The target is a polymerase beta nucleotidyltransferase domain-containing protein from Chloroflexota, possibly a single domain of it.

Target sequence: MAARREQAWAEARKAARLLKEEFGAQRVVLFGSLVREGGRFFDERSDIDLAVWGLAPEHFFDAWAAVERATSQPFDLVDGAHASASLLEVIEAEGVAL

Starting minibinder: SDEEDLRELLEWVRAIEAGRATHPQVAAFLGDLFRRNPRHGREFRAEMRKMEKPGLQEVGAMLRRVYEKLAA

Folding the sequences together gives this model.
């Protein structure tokens, strides 16, 4: 469980670097089960939740595909510029900037 | 419910195919759908991992495959 969380954090940082360096993302925030309550509910079925700002809209799915291909963990990528207000509240309340 | 989620997914697939949907609209829909129904998210990500530089039409075609698999 701890090793799984550590690997997931490493994968999240790798994805954030890729998004910033290859796609011009300005802000990447990790949220969801990996950060909530120290990741105690993060398990083998969990995905890594990232919110991203600064992507050109037409490149959102290209960026998501690139992250999925570059990592071994499943990601749920959220376009922060167009996320619902309720989802943004969750991200702002618990998110960790990467 | 699963049935409602599948119906909504198909509606969005049709909107993409018809040129009536934009990248931000599809991204927002998928974000909401995957929070409600992790099974849809897992199928989507498995397909996305196989894609290279997908445009919106390619995503639409892929979402139709996800729909067909989940509806079967």

Every structure and outcome here is a computed prediction, with no binding measurements behind it.

True or false: R49K would cost the starting binder, our first baseline, some binding. Its Arg49, in helix 3, forms a salt bridge with target Glu68 and hydrogen-bonds to the backbone of Glu68 and Thr71.

Prediction: False; binding is about level, and the baseline stays. Lysine loses the salt bridge but keeps the backbone bonds, which may be enough.

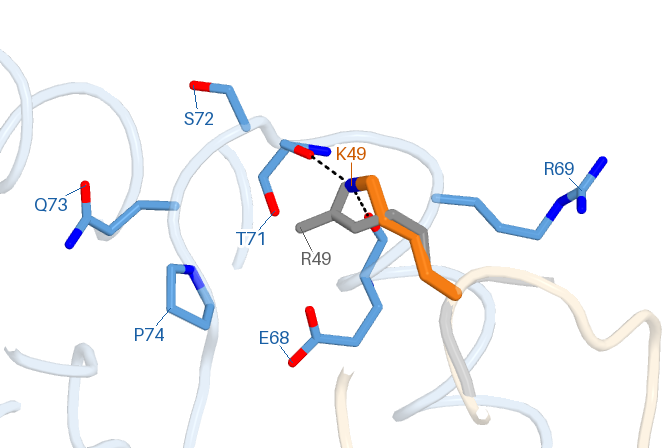
R49K beside target Glu68 and Thr71, with the old side chain gray, the new one orange and target residues blue. Only one of the repeated predictions is pictured each time, with dashes for its possible hydrogen bonds; a bond that most other predictions lack is treated as absent in the text.

How is binding affected by R45S? The binder's Arg45, in helix 3, pairs with target Asp47 and rests against Glu68, Pro74 and Phe75.

Prediction: Positively, and R45S joins the baseline. Serine gives up Asp47 but keeps Pro74, and hydrogen-bonds to Glu68 and the Phe75 backbone. A short polar side chain probably fits this spot more comfortably.

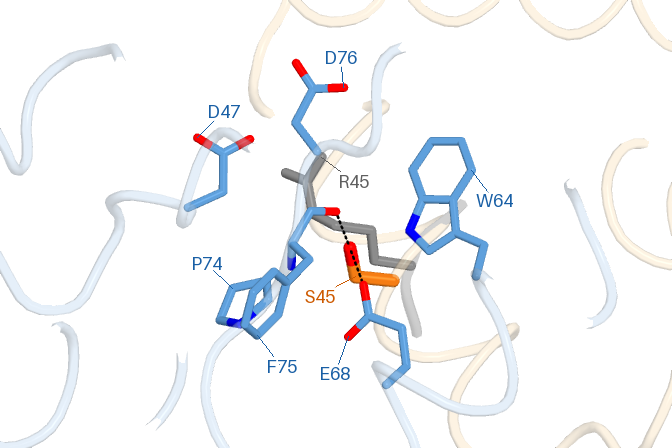
R45S among target Asp47, Glu68, Pro74 and Phe75.

How does R35M+R49Q+V59S stack up against the baseline? Binder Arg35 (helix 2) touches target Leu87, Arg49 pairs with Glu68, and Val59 (helix 4) leans on Phe61.

Prediction: Far behind it, with no reliable bound arrangement. Removing two positive charges and a hydrophobic contact could all matter, but their effects cannot be separated.

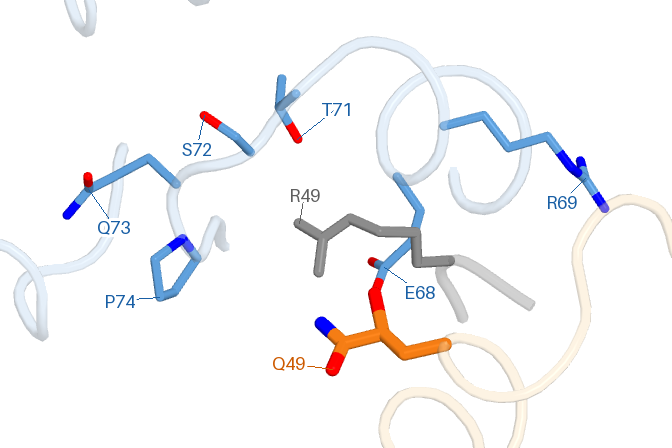
R49Q near target Glu68, Ser72 and Gln73.

True or false: R49K would cost binding now that Ser45 is in place. Binder Arg49 here pairs with target Glu68, touches Ser72 and bonds to the Glu68 and Gln73 backbone.

Prediction: False; binding is roughly retained, and the baseline is unchanged. Lysine keeps the salt bridge and bonds to the Glu68 and Thr71 backbone, suggesting that either long, positive side chain serves.

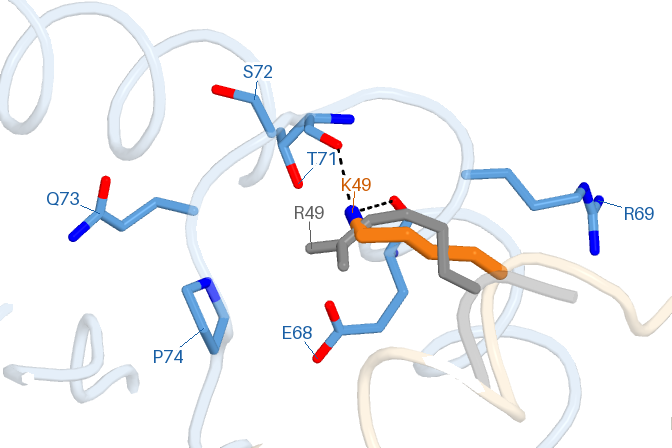
R49K next to target Glu68, Thr71 and Gln73.

What does H23N+H40F+R49K do to binding? Binder His23 (helix 2) lies against target Pro57, Glu58 and Phe61, His40 (helix 3) has no lasting contact, and Arg49 pairs with Glu68.

Prediction: It improves binding, and all three changes carry forward. Asn23 adds a hydrogen bond to the Pro57 backbone, Phe40 makes no lasting contact, and Lys49 holds Glu68. Since R49K alone was neutral, the other changes probably matter, though neither is isolated.

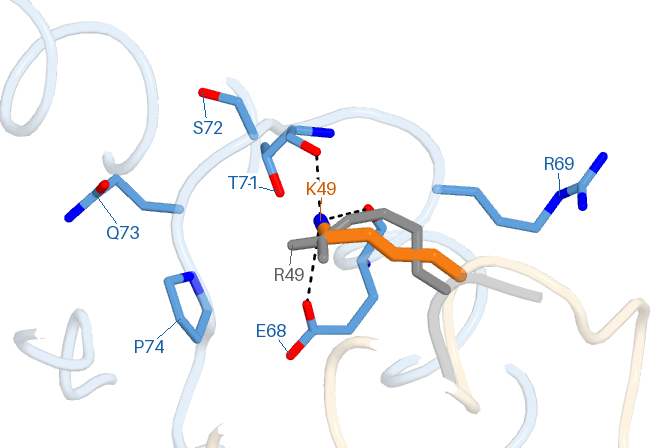
R49K, one of this trial's changes, with target Glu68 and Thr71.

How does A27Y+K50D+K53H compare with the baseline? Binder Ala27 (helix 2) sits against target Phe60, Lys50 (helix 3) grazes Arg69, and the loop residue Lys53 touches Asp62.

Prediction: Far behind it, and the model finds no convincing complex. Tyrosine may crowd Phe60, or losing the lysines may hurt on this largely acidic surface.

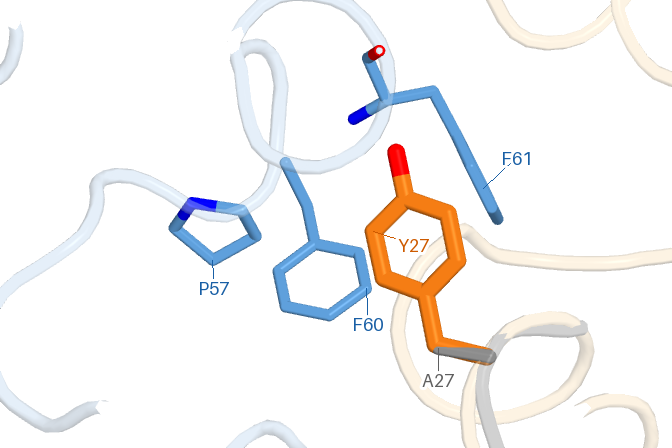
A27Y, overlaid on the baseline pose, by target Pro57, Phe60 and Phe61.

True or false: G31S would weaken binding. The binder's Gly31, in helix 2, only brushes target Asp76.

Prediction: False; it gains binding and enters the baseline. Ser31 lightly touches target Leu77, Val78 and Leu87. Elsewhere, binder Phe34 gains contact with Asp76, Phe44 with Phe61, and Arg35 forms a salt bridge with Asp49. Replacing flexible glycine may steady the helix and seat these residues better.

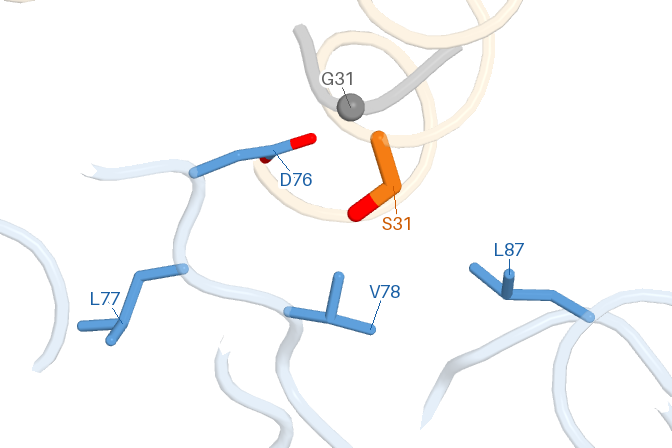
G31S facing target Asp76, Leu77, Val78 and Leu87.

How is binding affected by E52L? Binder Glu52, in the loop after helix 3, makes only glancing contact with target Arg69.

Prediction: It isn't, really, so Glu52 stays. Leucine is just as peripheral, which probably explains why the charge matters little.

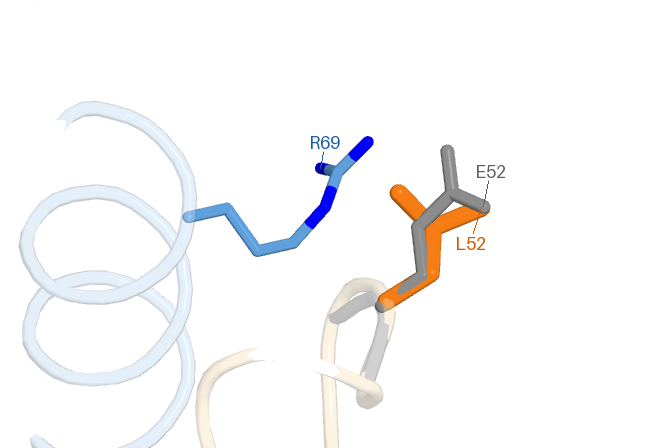
E52L near target Arg69.

Where does N23D+F44Y+V59G stand against the baseline? Binder Asn23 bonds to the target's Pro57 backbone, Phe44 (helix 3) nestles against Phe61 and Trp64, and Val59 touches Phe61.

Prediction: Far behind it, without a dependable binding position. Aspartate lacks asparagine's hydrogen-donating amide, tyrosine brings a hydroxyl to a hydrophobic patch, and glycine removes packing. Any of these could be responsible.

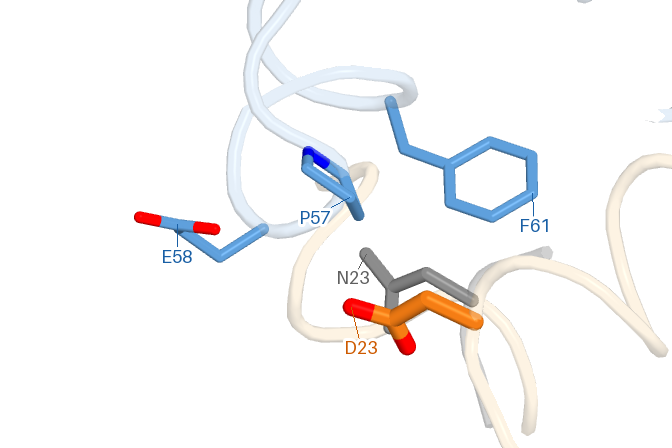
N23D, overlaid on the baseline pose, beside target Pro57, Glu58 and Phe61.

True or false: K49P would cost the binder some binding. Its Lys49 pairs with target Glu68 and bonds to the backbone of Glu68, Thr71 and Gln73, while its own backbone bonds to Arg69.

Prediction: True, much binding is lost. Proline makes no stable target contact, and the binder shifts position. It cannot replace lysine's charge or hydrogen bonds, and probably distorts helix 3 too.

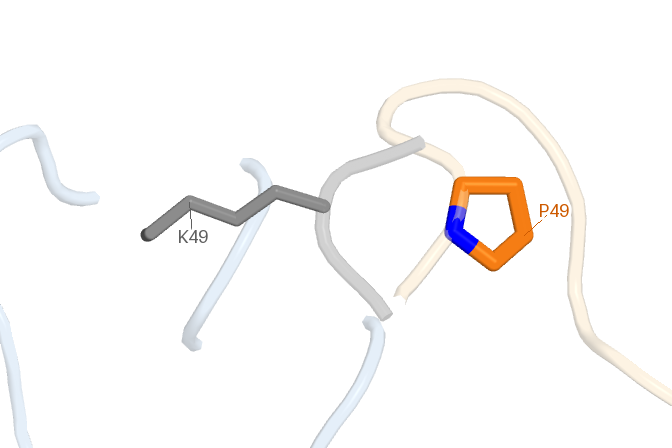
K49P, with the baseline binder overlaid on the variant's pose.

What effect does S45H have on binding? Binder Ser45 touches target Pro74 and hydrogen-bonds to Glu68 and the Phe75 backbone.

Prediction: A negative one. Histidine keeps those bonds and adds others to target Asp47 and Asp76, but binder Arg35 loses its salt bridge to Asp76 and Phe44 loses Phe61. Extra bulk seems to unsettle contacts worth more than the added bonds.

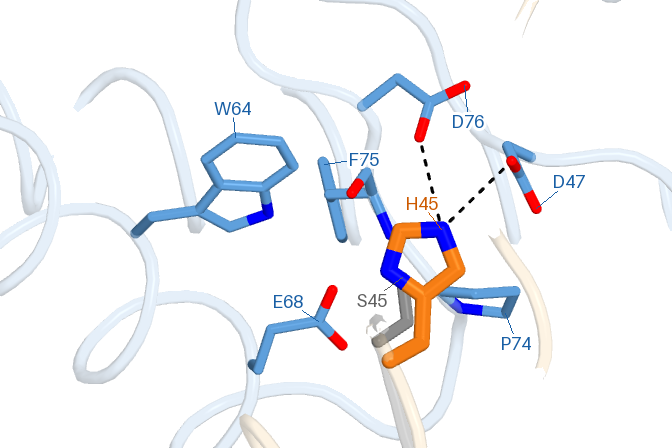
S45H among target Asp47, Glu68, Phe75 and Asp76.

How does F44K stack up against the baseline? The ring of binder Phe44 rests on target Phe61 and Trp64.

Prediction: Far behind it. Lysine still touches Trp64, pairs with Glu68 and bonds to the Phe75 backbone, but both it and binder Met48 lose Phe61. Polar contacts apparently cannot make up for aromatic packing here.

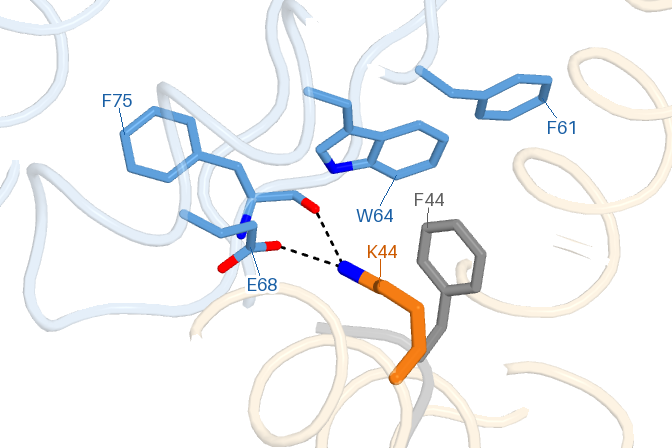
F44K with target Phe61, Trp64, Glu68 and Phe75.

True or false: R42M+K50H+V59I would reduce binding. Binder Arg42 (helix 3) lies against the target's like-charged Arg45, Lys50 skims Arg69, and Val59 touches Phe61.

Prediction: True, and by a wide margin. Met42 keeps its contact without the charge repulsion, Ile59 still meets Phe61, and His50 has no lasting contact. These modest differences do not explain the loss.

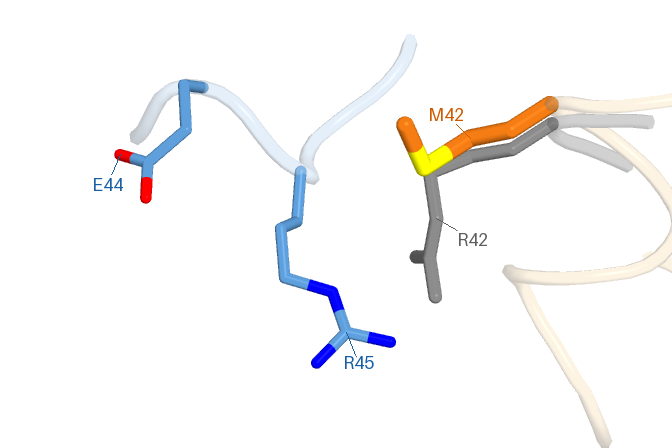
R42M next to target Glu44 and Arg45.

How is binding affected by F44I? This replaces the binder ring lying against target Phe61 and Trp64 with a branched hydrophobic side chain.

Prediction: Very negatively. Isoleucine holds no steady contact, and binder Met48 loses Phe61, although Leu30 picks up Trp64. The shorter side chain probably cannot fill the ring's space.

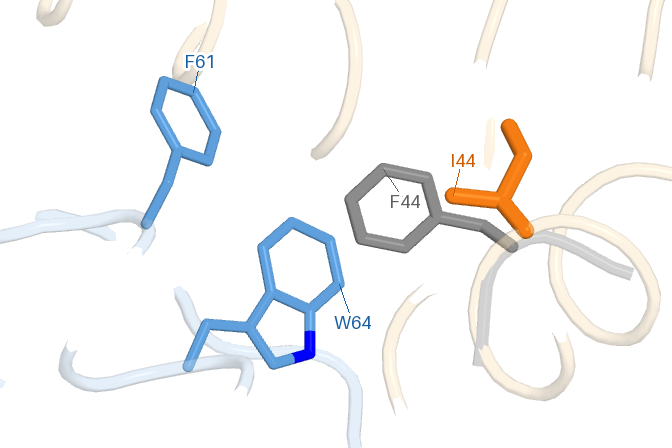
F44I opposite target Phe61 and Trp64.

How does A27H+K49W+P54H fare against the baseline? Binder Ala27 meets target Phe60, Lys49 pairs with Glu68, and the loop residue Pro54 touches Asp62 and Ala65.

Prediction: It falls far behind, and no trustworthy complex emerges. Crowding by larger rings or loss of the Lys49 bonds are plausible causes, but no single change can be blamed.

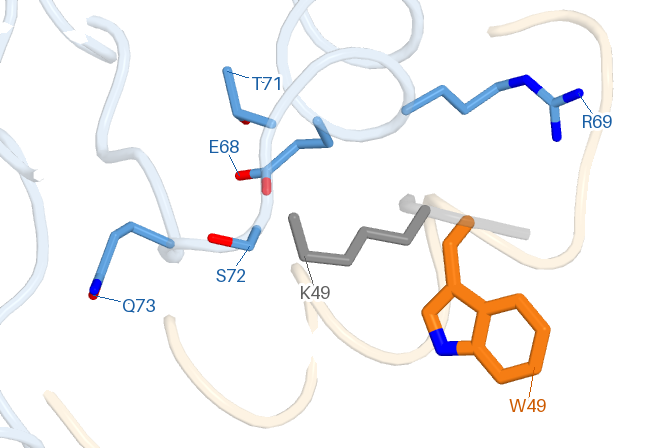
K49W, overlaid on the baseline pose, near target Glu68, Thr71 and Gln73.

True or false: F44L would cost binding. Leucine is another hydrophobic substitute for the binder ring that meets target Phe61 and Trp64.

Prediction: True, the loss is large. Leu44 has no persistent contact, binder Ser45 loses its bond to the Phe75 backbone, and Arg35 parts from Asp49. As with isoleucine, hydrophobicity without the ring's reach and shape seems insufficient.

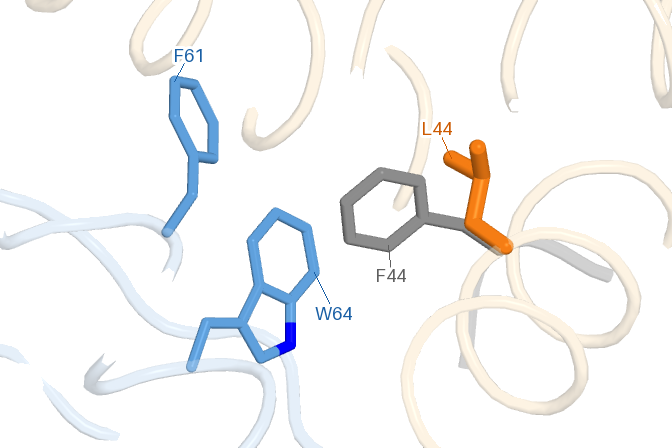
F44L facing target Phe61 and Trp64.

The best design carries H23N+G31S+H40F+R45S+R49K. It is predicted to bind far better than the start, with a confidently modelled interface.

Final sequence: SDEEDLRELLEWVRAIEAGRATNPQVAAFLSDLFRRNPRFGREFSAEMKKMEKPGLQEVGAMLRRVYEKLAA

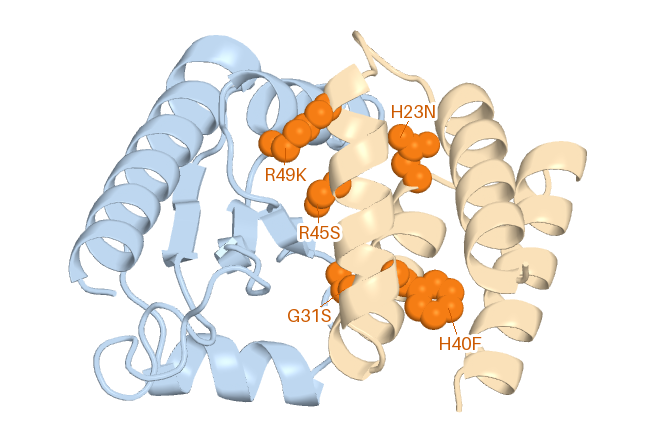
The final complex, with the target pale blue, the binder pale orange and the changed side chains as orange spheres.

The predictions favor a hydrophobic face covering target Phe61 and Trp64, centered on binder Phe44 and supported by Val26, Leu30, Phe34, Met48, Leu56 and Val59. Around it, they favor small serines at binder positions 31 and 45, and lysine or arginine at 49 to engage target Glu68 and the nearby backbone. The best model also pairs binder Arg35 with target Asp49 and Asp76, and bonds Asn23 to the Pro57 backbone, though neither residue is tested alone.

The predictions argue against lysine, isoleucine or leucine at binder position 44, bulk at 45 and proline at 49. Large rings at 27 and serine or glycine at 59 are also suspect, but appear only alongside other changes.